Starting nanobody: QVQLVESGGGLVQVGGSLRLSCVVSGSVSRLLVMGWYRQAPGKRREMVADIIVGDNPIYAGSVKGRFTISRDNAKKTSYLQMNNVKPEDTGVYYCRLLSKRLYWGQGTQVTVSS
Target, a low molecular weight protein-tyrosine phosphatase from Bacillota: MKILLVCTGNTCRSPMAEGILKRLLPDCDISSAGIATQDGLSASENALLAMSEIGIDISAHKSRRISGDDAQNSDLILCMTRGHKMFFNNVKGNTFTLGEFAGVDEEVSDPYGAELDEYRACRDQLQRLLEIIAEKIKTQE

Predicted starting complex, target first:
């Protein structure tokens, strides 16, 4: 199963989400991208630090702008917010927010420009949502 | 081979009701997301409703409050209850399943007439 994680910049939320989900679903093809970014940016310093605290190294991450092929080539697209979801129009029927897929009414707010504690809170939110999502997906195997 | 078979389409009067069914046949590991999409002539296919494992339904704004999606995992079946139908609900309704892969049904015609 090919899973794409989407946020705006692909330097904060979706790189952290990618790292978490790869650990939870090692047999899936997991990547991330940004709706409004340029290719080749590193993950933010606070994202790197927050993730290293739980033993996940995302230092090799390079940002990537979403392409038209991504929607067609992905089995599942998971977005941080409803705004990201609307970008895809859900034409293929494979695009959801993390909250929708987990069955909770929440979005993952952008920690950009904030202190490390906000990145830790975002990481913990992502961990909780992605544990639920991963459990739903694992029972497919 | 996995197949999705829609039924229940046909003619319905404006303001009436119709119930679509989709049965999944063949070997499938898990019914992760079951859904209904529709396409009117000359328009792109659009989402109508999805229901995620754990019975979490999601609706398009244009059908919220009028349509209800449900699923019966034991029968491998999803249902779309269409109430208070409007002329703009006319189109081909496709069943969709996300398991390890994405599967589509062949579609069933719904025609809303006055």
């Amino acid at each position: 199963m090919k899973i794409l994680l989407v946020c705006t910049g692909n330097t904060c939320r979706s790189p952290m989400a990618e790292g978490i989900l790869k650990r939870l679903l090692p047999d899936c093809d997991i990547s991330s991208a940004g709706i409004a970014t340029q290719d080749g940016l590193s993950a933010s310093e606070n994202a790197l630090l927050a993730m290293s605290e739980i033993g996940i190294d995302i230092s090799a991450h390079k940002s990537r702008r979403i392409s038209g092929d991504d929607a067609q080539n992905s089995d599942l697209i998971l977005c941080m917010t409803r705004g990201h979801k609307m970008f895809f129009n859900n034409v293929k029927g494979n695009t959801f927010t993390l909250g929708e897929f987990a069955g909770v009414d929440e979005e993952v707010s952008d920690p950009y420009g904030a202190e490390l504690d906000e990145y830790r809170a975002c990481r913990d939110q992502l961990q909780r949502l992605l544990e639920i999502i991963a459990e739903k997906i694992k029972t497919q195997e | 081979q996995v197949q999705l078979v829609e039924s229940g389409g046909g003619l319905v009067q404006v303001g009436g009701s119709l119930r679509l069914s989709c049965v999944v046949s063949g070997s499938v590991s898990r019914l992760l997301v079951m859904g209904w999409y529709r396409q009117a002539p000359g328009k792109r296919r659009e989402m109508v409703a999805d229901i995620i494992v754990g019975d979490n339904p999601i609706y398009a704004g244009s059908v919220k409050g009028r349509f209800t999606i449900s699923r019966d995992n034991a029968k491998k079946t999803s249902y779309l209850q269409m109430n208070n139908v409007k002329p703009e609900d006319t189109g081909v309704y496709y069943c969709r399943l996300l398991s390890k892969r994405l599967y589509w049904g062949q579609g069933t015609q719904v025609t809303v007439s006055s």

Q: Where does the binder sit, and how is this known?

A: It is modelled, not known. The structures and binding effects described here are all computed; they may be plausible, but nothing has been measured. Numbers simply count along each chain, so they are not standard antibody numbering.

The target, an enzyme of a family that removes phosphate from tyrosines, offers a mixed surface. Its greasy part is F96 and F101, with M1 and I137 nearby. Around this lie the helix residues E100, E135 and K136, and a polar loop from N89 to N94. In the starting model, the binder's L32, V33, I52 and I58 cover the phenylalanines. N56 hydrogen-bonds to the backbone of target E100, and V53 uses its own backbone to reach K136. On the loop side, Y37 and R96 hydrogen-bond around N90 and G93, while L102 and W104 rest against K92. The first parent is this starting nanobody.

Q: What's the predicted binding verdict on N to S at position 56 together with I to N at position 58?

A: Unfavorable: much weaker binding is predicted, and the parent stays. Both residues are in CDR2. In the parent, N56 hydrogen-bonds to the backbone of E100, and I58 lies against F96 and E100. The model finds no trustworthy placement for the variant, so its new contacts can't be read. A likely factor is polar N58 replacing a greasy side chain beside F96, but the pair was tested together, so the blame can't be divided.

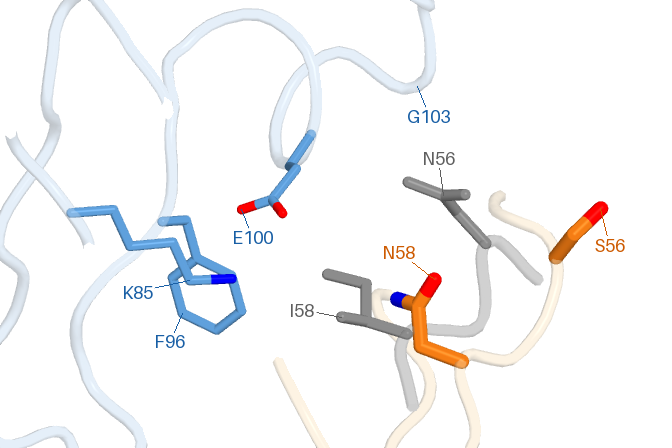
Close-up of N56S and I58N, with the old side chains in gray, the new ones in orange and target residues K85, F96, E100 and G103 in blue. Dashes in these pictures mark polar contacts in a single prediction; some don't hold up in repeat predictions, and the text doesn't count them.

Q: Would S to P at position 29 with L to Q at position 31 be a step backward for this binder?

A: No, the prediction is more like standing still, and the parent is kept. These CDR1 residues sit at the edge of the interface, where both make only slight contact with target Q140. Afterward P29 grazes Q140 and E141, and Q31 still grazes Q140. Nearby, L32 loses its contact with F101. The small effect probably reflects how little either side chain had at stake.

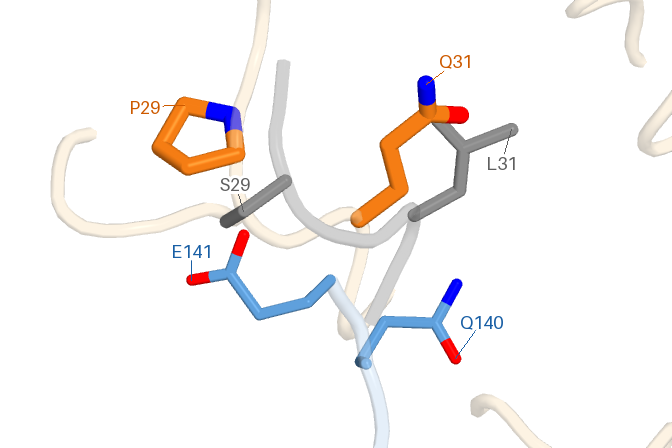
Close-up of S29P and L31Q beside target residues Q140 and E141.

Q: Does R to K at position 30 plus L to I at position 32 do anything to binding at all?

A: Yes, it is predicted to strengthen it, and this design becomes the new parent. In CDR1, R30 had only rested against Q140; K30 hydrogen-bonds to the backbone of E135, K136 and K138. I32 still covers F101 and I137 but lets go of M1, which L98 now touches. In CDR2, I52 reaches K136 and D55 forms a salt bridge with it, while V53 loses its backbone hydrogen bond to K136, N56 its bond to E100, and I58 its contact with F96. The new bonds from K30 may help, though the two substitutions can't be separated.

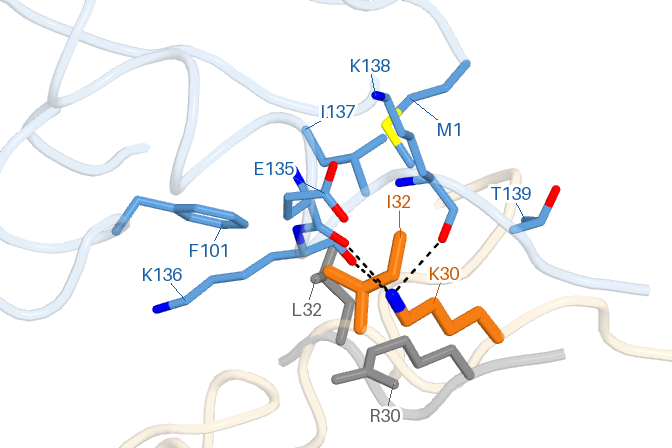
Close-up of R30K and L32I, with target residues M1, F101, E135, K136, I137, K138 and T139.

Q: We are deciding which designs to keep, so should the variant with L to F at position 98 and K to R at position 100 bind the target worse than the parent?

A: Yes, much worse by prediction, so the parent stands. Both positions are in CDR3. L98 nestles among M1, D75, L76 and F101 of the target, while K100 only grazes M1 and D75. The variant has no reliable modelled placement. Phenylalanine is bulkier than leucine and may not fit among those neighbors, whereas arginine at least keeps the positive charge at 100. That makes F98 a suspect, not a proven cause.

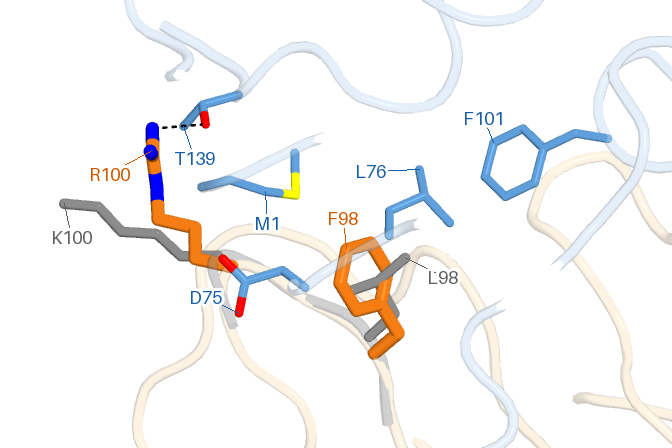
Close-up of L98F and K100R, with target residues M1, D75, L76, F101 and T139.

Q: What's the predicted binding verdict on K to S at position 30 with R to Q at position 96?

A: Indifferent: no real change is expected, and the parent remains. S30 loses all the hydrogen bonds K30 made to the target's backbone and merely rests against Q140. In CDR3, Q96 gives up R96's hydrogen bond to the backbone of G93 and only skims G93 and N94. The D55 salt bridge with K136 goes too, as do I32's contact with F101 and I52's with K136. In return, Y37 bonds to the backbone of N94, N56 regains its bond to the backbone of E100, and I58 meets F96 again. These gains may offset the losses.

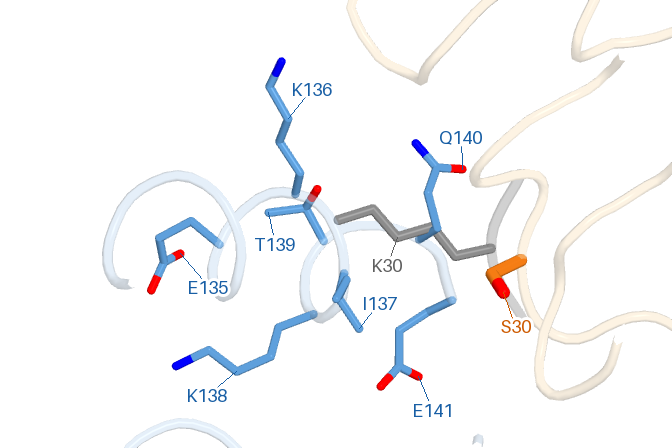
Close-up of K30S, with target residues E135, K136, I137, K138, T139, Q140 and E141.

Q: Would D to G at position 50 with I to L at position 52 be a step backward for this binder?

A: Yes, binding is predicted to worsen greatly, and the parent is unchanged. D50 only brushes F96, but I52 is central, touching F96, F101 and K136. No dependable placement emerges for the variant. Leucine is as greasy as isoleucine but differently branched, so shape may matter here; equally, G50 removes a whole side chain. The pair leaves that open.

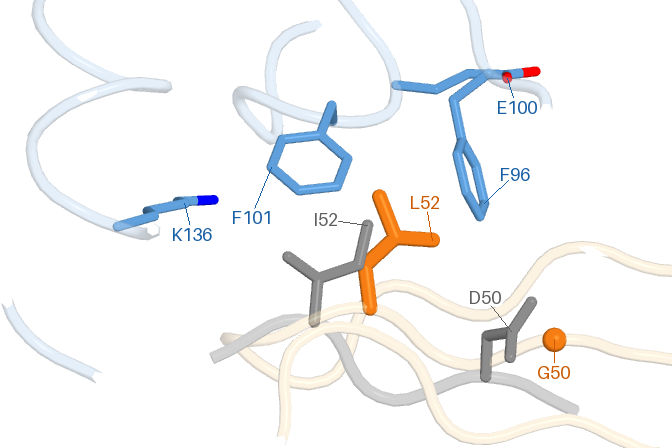
Close-up of I52L and D50G, with target residues F96, E100, F101 and K136.

Q: Does D to G at position 55 combined with R to H at position 96 do anything to binding at all?

A: Yes, it is predicted to strengthen it, and the design becomes the parent. This comes despite a visible loss: G55 has no side chain to keep D55's salt bridge with K136. H96 retains the hydrogen bond to the backbone of G93 but not R96's packing there. Elsewhere Y37 gains a hydrogen bond to N90, V53's backbone bonds to K136 again, and I58 returns to F96. Those gains may outweigh the lost salt bridge, but neither substitution can claim the credit alone.

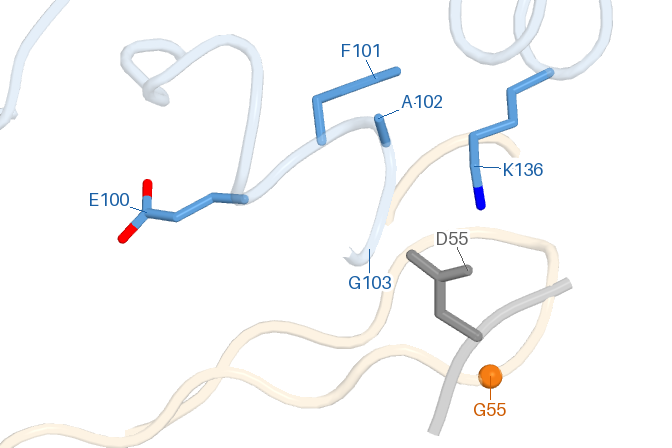
Close-up of D55G, with target residues E100, F101, A102, G103 and K136.

Q: Keep or drop: should the variant with I to V at position 32 and L to Y at position 98 bind worse than the parent?

A: Yes, much worse by prediction, so it is dropped. I32 covers F101 and I137, and L98 covers M1 and D75. The model can't place the variant with confidence. Valine is smaller than isoleucine and would fill less space, while tyrosine brings a bulky ring and a polar hydroxyl to a spot leucine suits. Either could contribute.

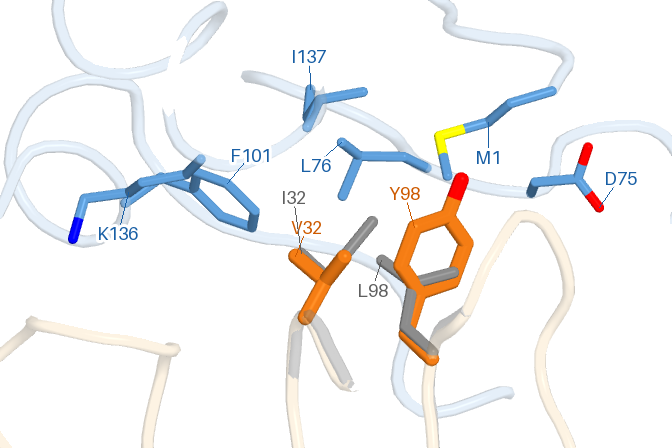
Close-up of L98Y and I32V, the variant laid onto the earlier design's pose, with target residues M1, D75, L76, F101, K136 and I137.

Q: What's the predicted binding verdict on G to D at position 54?

A: Unfavorable: binding is expected to be far weaker, and the parent holds. This substitution stands alone, so the effect is its own. G54, in CDR2, just grazes K136. A negative aspartate near a positive lysine might sound attractive, yet the variant has no convincing placement. The contacts don't explain why; perhaps there is no room for a side chain here.

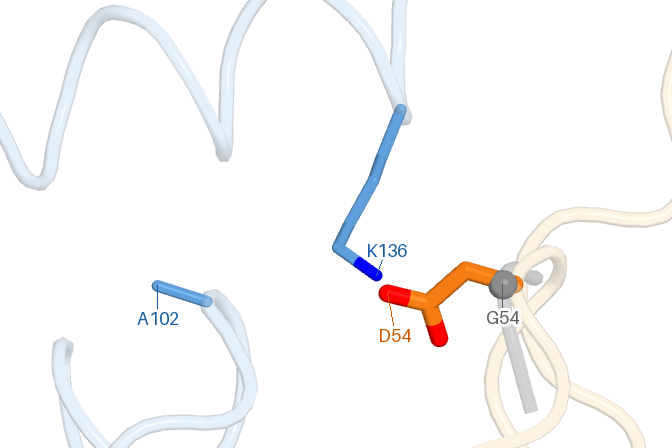
Close-up of G54D, the variant laid onto the earlier design's pose, with target residues A102 and K136.

Q: Would I to W at position 58 be a step backward for this binder?

A: Yes, binding is predicted to worsen greatly, and the parent is retained. Again a single substitution is responsible. I58 lies against F96 and E100. Tryptophan is also greasy, but much larger, and the model loses any credible placement. Size is the likely problem, since hydrophobic character alone doesn't rescue the design.

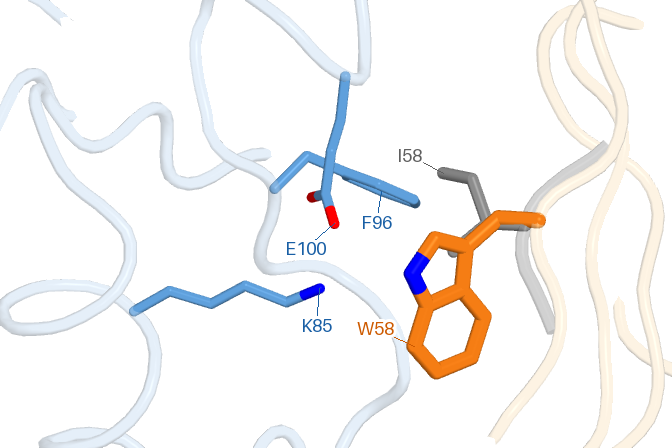
Close-up of I58W, the variant laid onto the earlier design's pose, with target residues K85, F96 and E100.

Q: Does N to H at position 56 along with H to R at position 96 do anything to binding at all?

A: Yes, it is predicted to weaken it, and the parent stays. N56 has no steady target contact in this parent, and H56 only skims G103. R96 keeps the hydrogen bond to the backbone of G93 and adds packing there. L102 also gains D75, while Y37 swaps its hydrogen bond to N90 for one to the backbone of G93. On contacts alone this looks no poorer, so they don't account for the result.

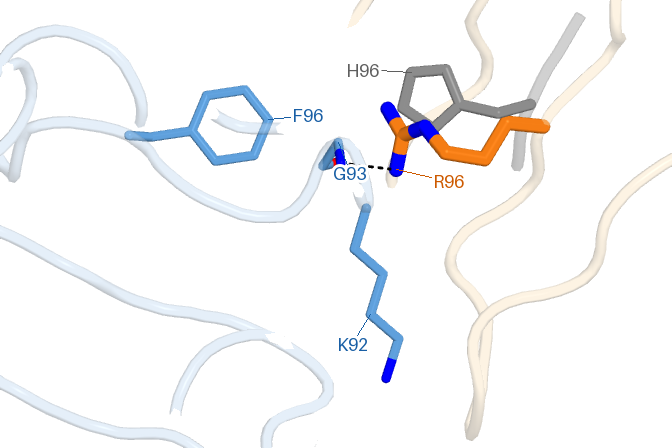
Close-up of H96R, with target residues K92, G93 and F96.

Q: Again choosing what to keep, should the variant with P to T at position 57 and I to L at position 58 bind worse than the parent?

A: No, it should bind better by prediction, and it becomes the new parent. T57, like P57, has no steady contact with the target, and L58 lies against the same F96 and E100 as I58 did. The visible change is next door: N56 now hydrogen-bonds to the backbone of E100 and to K136. The pair may help by settling N56 into place, but which substitution matters is unresolved.

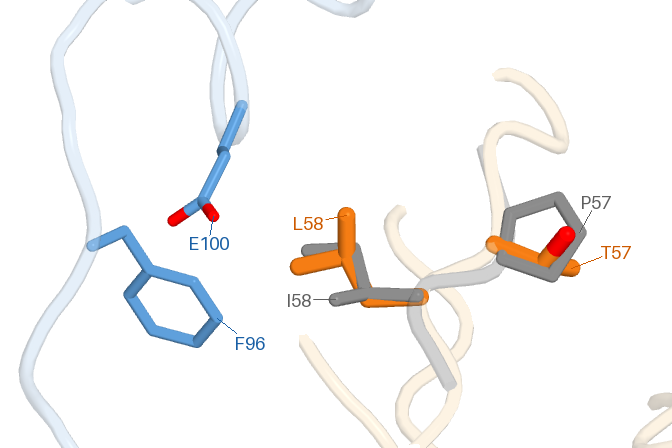
Close-up of I58L and P57T, with target residues F96 and E100.

Q: What's the predicted binding verdict on L to I at position 58 with L to N at position 102?

A: Unfavorable: much weaker binding is predicted, so the parent is kept. L58 covers F96 and E100, and L102, in CDR3, rests on K92 and N94. No reliable placement is found for the variant. Isoleucine served at 58 in earlier parents, so polar N102 is the stronger suspect, though T57 now sits beside it and the test doesn't isolate either change.

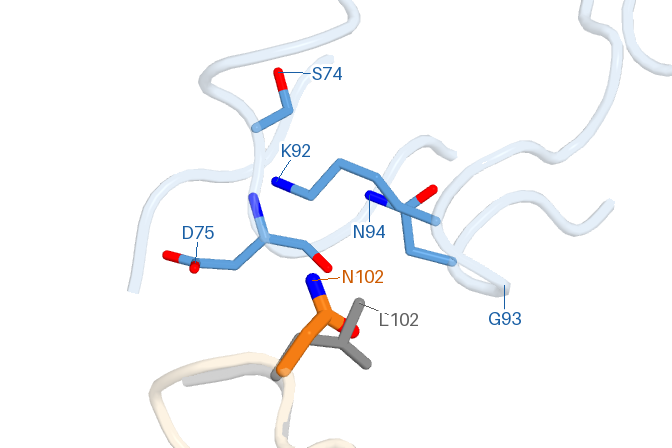
Close-up of L102N, the variant laid onto the earlier design's pose, with target residues S74, D75, K92, G93 and N94.

Q: Would V to T at position 33 with R to Y at position 101 be a step backward for this binder?

A: Yes, binding is predicted to worsen greatly, and the parent stands. V33, in CDR1, sits against both F96 and F101; R101, in CDR3, barely meets D75. The variant can't be placed with confidence. Threonine is close to valine in size but puts a polar hydroxyl near two aromatic rings, a plausible cost. The loss of positive R101 near D75 can't be ruled out.

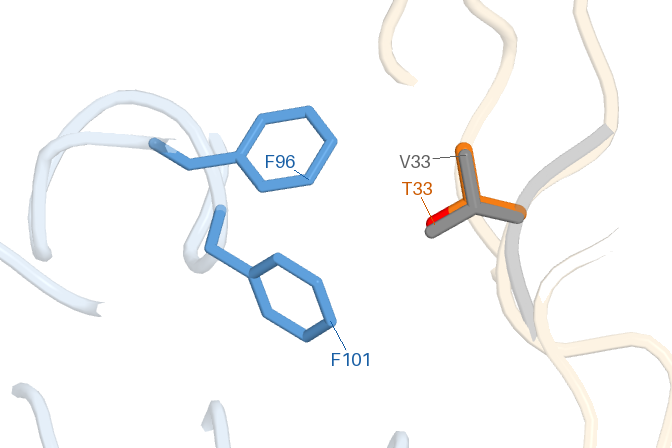
Close-up of V33T, the variant laid onto the earlier design's pose, with target residues F96 and F101.

Q: Does S to A at position 29 plus N to Y at position 56 do anything to binding at all?

A: Yes, it is predicted to weaken it greatly, leaving the parent in place. N56 bonds to the backbone of E100 and to K136 and touches G103. Y56 covers E100 and G103 but makes neither hydrogen bond. In CDR1, A29 trades S29's contact with T139 for a light touch on Q140 and E141, and K30 loses its bonds to the backbone of E135 and K136. The lost polar contacts probably matter, though the two substitutions share the blame.

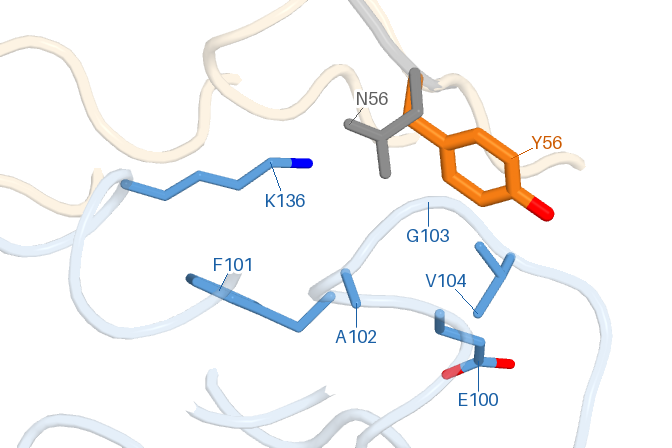
Close-up of N56Y, with target residues E100, F101, A102, G103, V104 and K136.

Q: Should the variant with S to A at position 99 bind the target worse than the parent?

A: No, it should bind better by prediction, and it replaces the parent. The gain belongs to this one substitution. Yet S99, in CDR3, only grazes M1, and A99 does the same. Alanine is less polar, but the contacts don't explain the improvement.

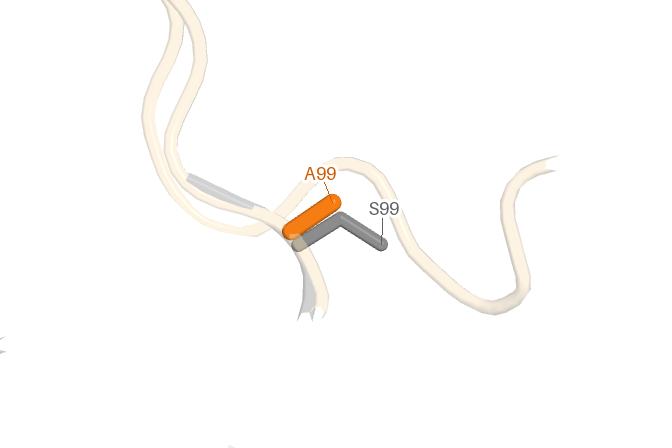
Close-up of S99A, with no target residue close enough to be drawn.

Q: Which design is the overall best?

A: The last one, carrying R30K, L32I, D55G, P57T, I58L, R96H and S99A. It is predicted to bind far better than the starting nanobody.

Final nanobody: QVQLVESGGGLVQVGGSLRLSCVVSGSVSKLIVMGWYRQAPGKRREMVADIIVGGNTLYAGSVKGRFTISRDNAKKTSYLQMNNVKPEDTGVYYCHLLAKRLYWGQGTQVTVSS

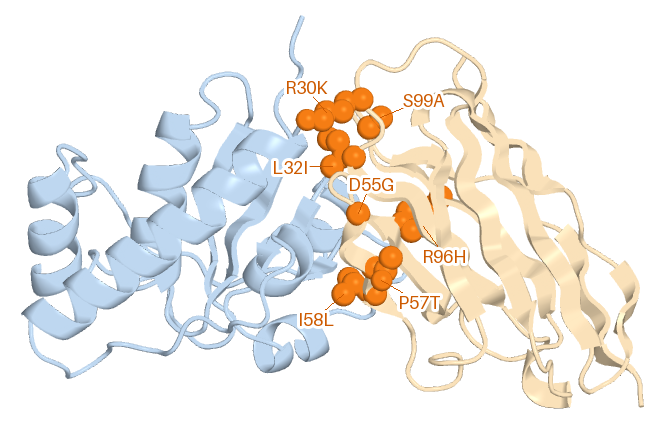
The whole final complex, with the target in pale blue, the binder in pale orange and the side chains that differ from the start as orange spheres.

Q: So what does this target want from a binder?

A: The predictions favor a compact, greasy center with polar contacts around it. Against F96 and F101, they favor V33, I52 and a medium-sized aliphatic residue at 58; tryptophan there fails on its own, and asparagine fails as part of a pair. I32 serves F101 and I137, while L98 suits the pocket near M1 and D75, where both aromatic replacements fare badly, each alongside another change.

Around that center, N56 is worth keeping: serine, histidine and tyrosine all come out behind, though never tested alone. K30 can bond to the backbone of the helix at E135 and K136, but serine, paired with Q96, holds level, so lysine is helpful rather than essential. On the loop side, H96 is favored over arginine, with the doubt that both comparisons involve a second change, and L102 looks better left greasy against K92 and N94.

Avoid a side chain at G54, where aspartate alone is damaging, and don't chase every charge: the design improves even as D55's salt bridge with K136 disappears. A99 helps for reasons the contacts don't show. These are leanings of a model, to be tested before they are trusted.